# Reading a nanobody interface on phosphatidylcholine transfer protein

The target is phosphatidylcholine transfer protein from Bdelloidea, possibly just one domain of it: MDPFLSIEELAREFDTPNLTDWKLFSQNSSLSCYRRTHQKLIYYKFFHHLPDISPDVLHNVVLDVEYRVVWDKYLKEGRKISDGDKNGIYWLMSMPLFMSNRDYTFVQEQGEYDIGDRHFYYASTHCEEFKNELPRKKIIRIENCQSQTIICTDGAKGSKTVVLYSEDPRGSFPKAAWSWAAKFGIPLYAKLTHNACKTYPQWIKDKNIIVPNVIEDDADSAAAETAAAAAAAASAIISPEDSVVDNDDSHNEQEQDQE

The binder starts as this 125-residue nanobody: QVQLVESGGGSVQAGGSLRLSCAASGKINSTWAFGWFRQAPGKEREGVAALFRVIDATYYADSVKGRFTVSLDNAKNTVYLQMNSLKPEDTALYYCAADSYGLLNLNDPDSAAYWGQGTQVTVSA

The site combines a loop running from target Met95 to Asn101, a helical face bearing Trp180 and Phe184, and a patch around Lys73 and Lys76. The nanobody meets it mainly through CDR2 and CDR3. Numbering is sequential along each chain, with no antibody scheme applied.

Every structure and binding outcome here is computed, not measured. Each design is compared with its parent, the best design up to that point.

## Y59T

Does Y59T, in CDR2, leave binding intact?

Result: Yes, and it is predicted to improve it. Tyrosine touches target Leu97 and Ala176, while the smaller threonine sits against Leu97 and Phe98. The pose shifts: binder Asn105 gains a hydrogen bond to target Asn101 but leaves Pro96, and binder Leu103 leaves Lys73. The benefit may come from this resettling. Y59T is carried forward.

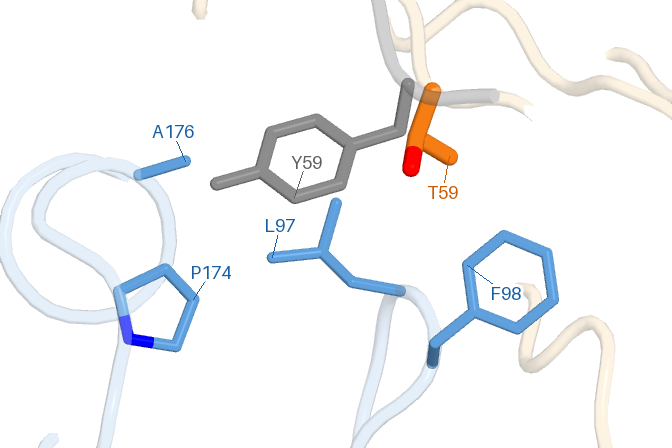
Y59T with target Leu97, Phe98 and Ala176, showing the old side chain in gray, the new one in orange and target residues in blue. The close-ups each come from a single predicted structure, whose polar contacts are dashed; the text counts only contacts that most of the models share.

## D110N

Where does D110N, in CDR3, belong: stronger binder, weaker binder or no change?

Result: Weaker binder, by prediction. Both side chains only graze target Lys76, and binder Asn105 regains contact with Pro96. The contacts don't explain the drop, though neutral asparagine may forfeit a longer-range attraction to the lysine.

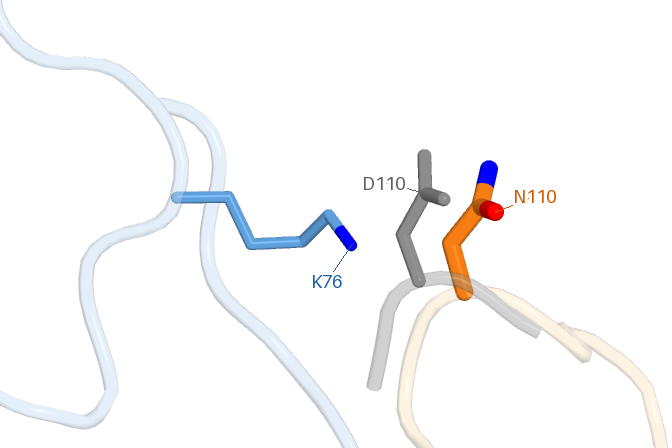
D110N beside target Lys76.

## Y101N

Does Y101N, in CDR3, weaken or strengthen binding?

Result: Neither; predicted binding is steady. Tyrosine reaches target Lys73 and Leu188, whereas asparagine keeps only Lys73 in a shifted pose. The ring's contact with Leu188 seems dispensable. The parent keeps tyrosine.

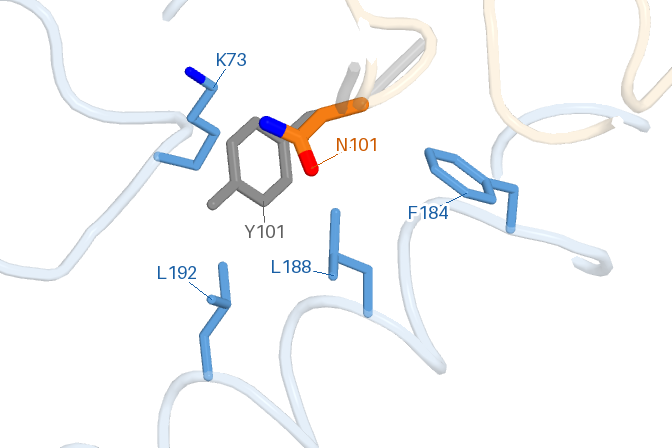
Y101N with target Lys73, Phe184, Leu188 and Leu192.

## F52V

Should F52V, in CDR2, go into an affinity-maturation round?

Result: No; it is expected to undermine binding. Phenylalanine rests against target Leu97, while valine barely reaches Leu97 or Trp180. The shorter side chain probably leaves a hydrophobic space underfilled.

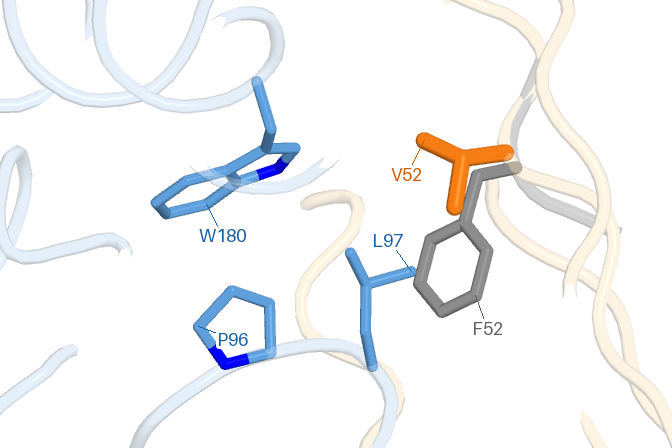
F52V with target Pro96, Leu97 and Trp180.

## N105F

Would swapping in N105F, in CDR3, be an upgrade?

Result: No, a large predicted downgrade. Asparagine nestles against target Met95 and hydrogen-bonds to the Met95 and Met99 backbone and to Asn101. With phenylalanine, the complex cannot be modelled reliably. A bulky ring with no polar atoms presumably cannot replace that network.

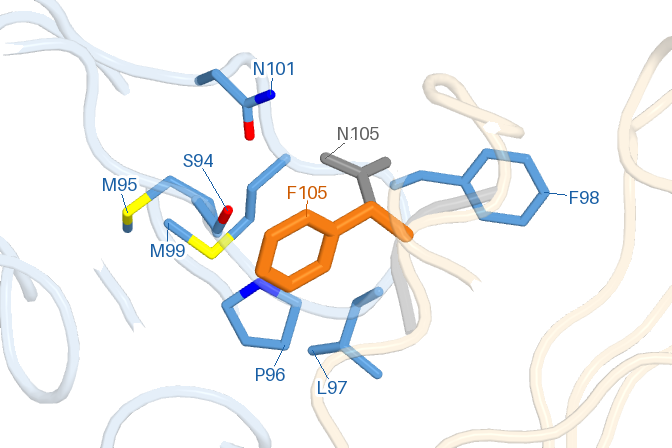
N105F laid onto the parent's pose, with target Met95, Met99 and Asn101.

## I55F

True or false: I55F, in CDR2, would impair recognition of the target?

Result: True; predicted recognition is severely impaired. Isoleucine fits against Ala176, Ser179 and Trp180 on the target helix. The phenylalanine variant has no trustworthy placement, so its contacts are unknown, but the ring may be too large for this spot.

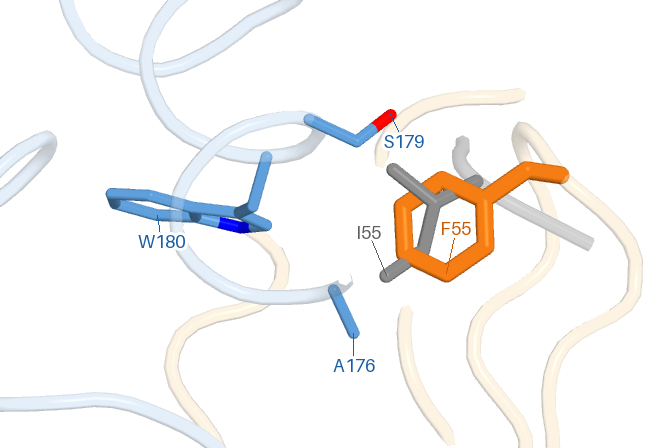
I55F laid onto the parent's pose, with target Ala176, Ser179 and Trp180.

## L104M

Does binding survive L104M, in CDR3?

Result: Yes, essentially untouched in the model. Both residues make a backbone-to-backbone hydrogen bond with target Leu97, which plausibly explains the tolerance. The pose shifts, and binder Leu103 loses touch with Pro96 and Trp180 at no evident net cost. Leucine stays.

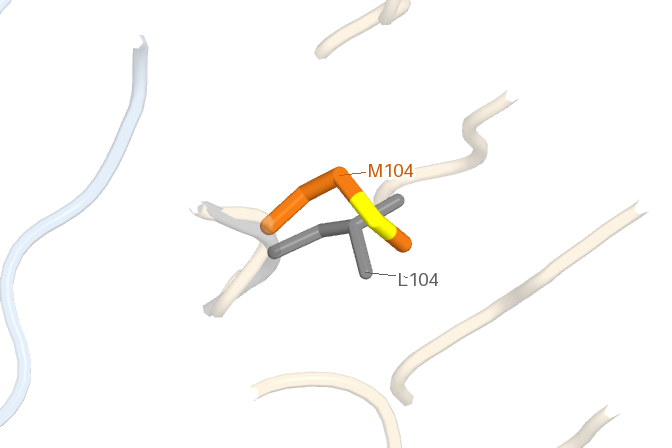
L104M, with no target residue close enough to be drawn.

## N105L

Stronger, weaker or unchanged: which bin takes N105L, in CDR3?

Result: A much weaker predicted binder, with no dependable model of the complex. Leucine is close to asparagine in size, but its side chain cannot hydrogen-bond to target Met95, Met99 or Asn101. Together with N105F, this suggests that the polar amide matters, beyond simply fitting the space.

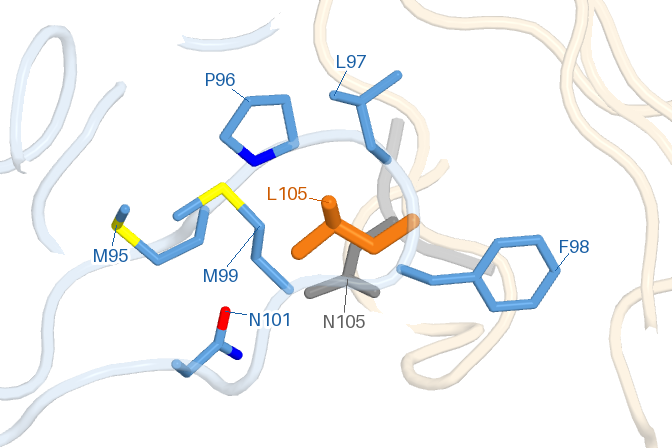
N105L laid onto the parent's pose, with target Met95, Met99 and Asn101.

## L106M

Does L106M, in CDR3, strengthen or weaken binding?

Result: It strengthens predicted binding. Methionine keeps leucine's backbone hydrogen bond to target Leu97 and its contact with Phe98, and now also lies against Leu97. An unbranched, flexible chain probably follows this hydrophobic surface more closely. L106M joins Y59T in the parent.

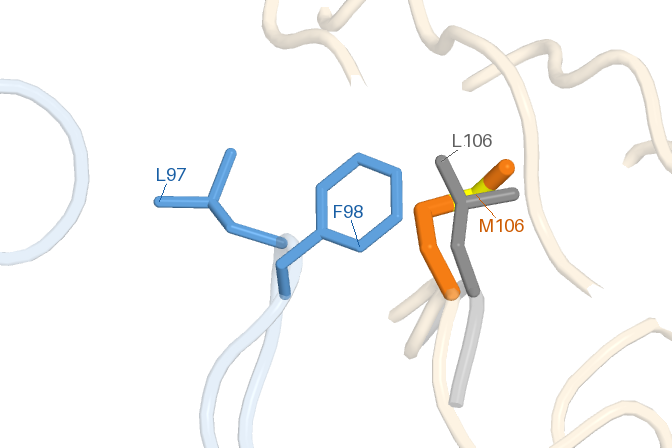
L106M with target Leu97 and Phe98.

## Y101W

Does Y101W, in CDR3, merit a place in affinity maturation?

Result: No; it appears to reduce predicted binding. In this parent, tyrosine contacts only target Lys73, and tryptophan adds Leu188 and Leu192. The contacts don't account for the loss. As with Y101N, reaching Leu188 seems to count for little.

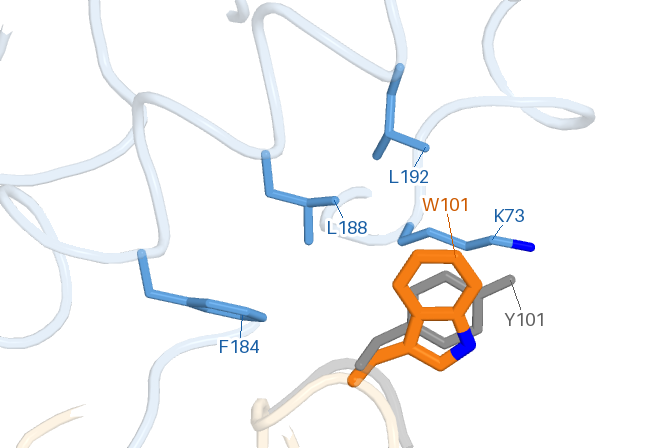
Y101W with target Lys73, Leu188 and Leu192.

## I55T

Suppose I55T goes into CDR2. Is that an upgrade?

Result: No, a computed downgrade. Threonine keeps target Ser179 and picks up Lys183, but gives up isoleucine's contacts with Ala176 and Trp180. Binder Phe52 now touches Trp180, without making up the difference. Alongside I55F, this points to a preference for a medium-sized nonpolar side chain.

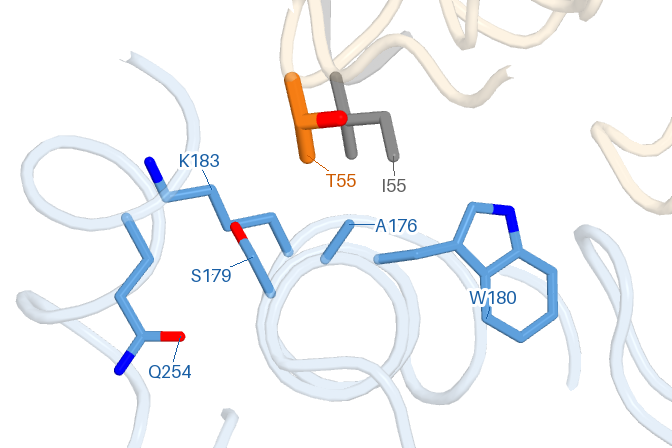
I55T with target Ala176, Ser179, Trp180 and Lys183.

## G102L

Is it true that G102L, in CDR3, would impair recognition?

Result: True, and the predicted damage is large. Glycine's backbone hydrogen-bonds to target Trp180, while leucine loses that bond and only brushes the residue. The pose shifts, with binder Ile55 leaving Ser179 and binder Leu103 leaving Ser94 and Met95. Leucine's bulk likely pushes the loop out of position.

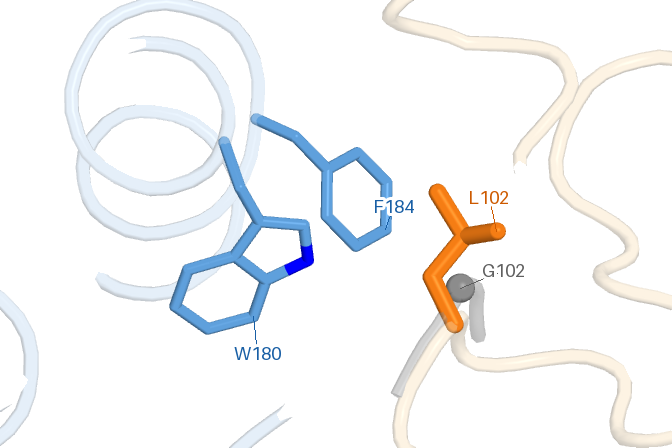
G102L with target Trp180 and Phe184.

## V54W

Does V54W, in CDR2, leave binding intact?

Result: No, it sharply impairs modelled binding. Tryptophan retains valine's contact with target Phe184 and adds Lys183, while neighbouring binder Ile55 loses Ser179. These modest changes don't explain so large a drop, although the indole may crowd CDR2 against the helix.

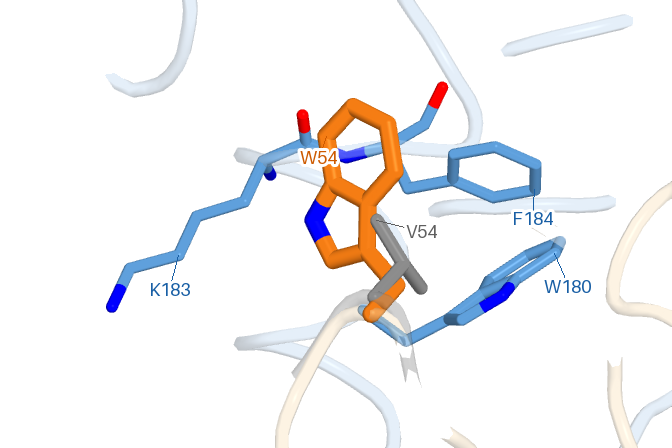
V54W with target Trp180, Lys183 and Phe184.

## M106W

Is M106W, in CDR3, a stronger binder, a weaker binder or no different?

Result: A far weaker binder, as predicted by the model. Tryptophan still touches target Phe98 and hydrogen-bonds to its backbone, but loses methionine's bond and contact with Leu97.

The pose moves. Binder Tyr101 and Leu104 gain backbone hydrogen bonds to Tyr74 and Phe98 respectively, while binder Gly102 loses its bond to Trp180, Thr59 leaves Leu97 and Ala61 leaves Phe98. The large ring seems to force CDR3 out of register with the target loop.

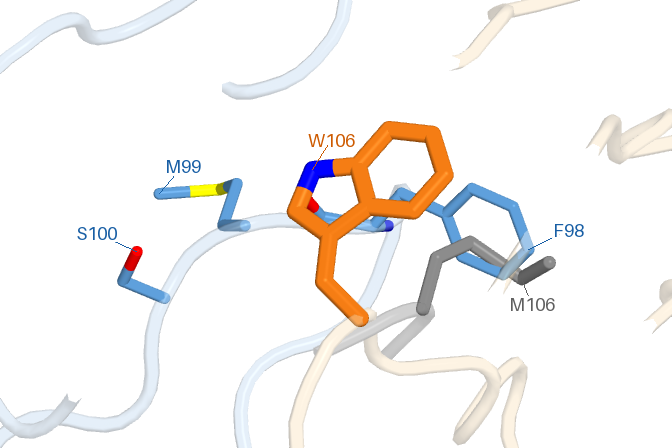
M106W with the parent laid onto the new pose, beside target Phe98, Met99 and Ser100.

## G102S

Does G102S, in CDR3, weaken or strengthen binding?

Result: It is predicted to strengthen it. Serine preserves glycine's backbone hydrogen bond to target Trp180 and adds a contact with Phe184. There appears to be room here for a small side chain, though not for leucine. G102S is kept.

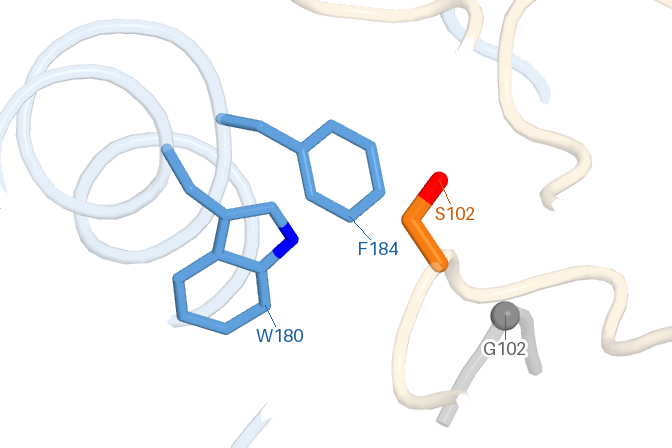
G102S with target Trp180 and Phe184.

## Y59T+G102S+L106M

The best design overall combines these three substitutions. Its interface is modelled with confidence, and its predicted binding is far better than that of the starting nanobody.

Its sequence is: QVQLVESGGGSVQAGGSLRLSCAASGKINSTWAFGWFRQAPGKEREGVAALFRVIDATTYADSVKGRFTVSLDNAKNTVYLQMNSLKPEDTALYYCAADSYSLLNMNDPDSAAYWGQGTQVTVSA

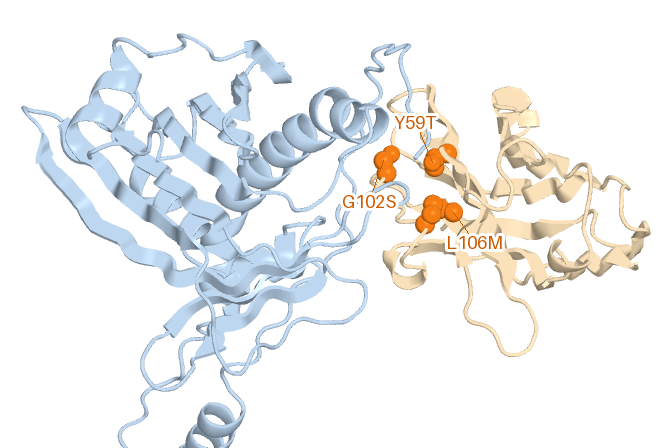
The whole final complex, with the target in pale blue, the binder in pale orange and the side chains of Y59T, G102S and L106M as orange spheres.

## What this target wants

At the target's Met95–Asn101 loop, the predictions favor hydrogen bonds flanked by hydrophobic contacts. Binder Asn105 supplies the polar side chain, and both nonpolar replacements fare very poorly. Positions 104 and 106 bond to Leu97 through their backbones, with leucine or methionine acceptable at 104 and methionine preferred at 106. Around Leu97 and Phe98, the models favor a phenylalanine ring at binder position 52 and a compact threonine at 59.

Against the target helix, they favor modest side chains: valine at 54, isoleucine at 55 and serine at 102, where the backbone bond to Trp180 should be preserved. Near target Lys76, aspartate is preferred to asparagine at binder position 110, while binder Asp108 forms a salt bridge that no substitution tests. Position 101 accepts tyrosine or asparagine.

The main thing to avoid is excess bulk. Tryptophan at 54, 101 or 106, phenylalanine at 55 and leucine at 102 all lower predicted binding, even where the larger side chain touches more of the target.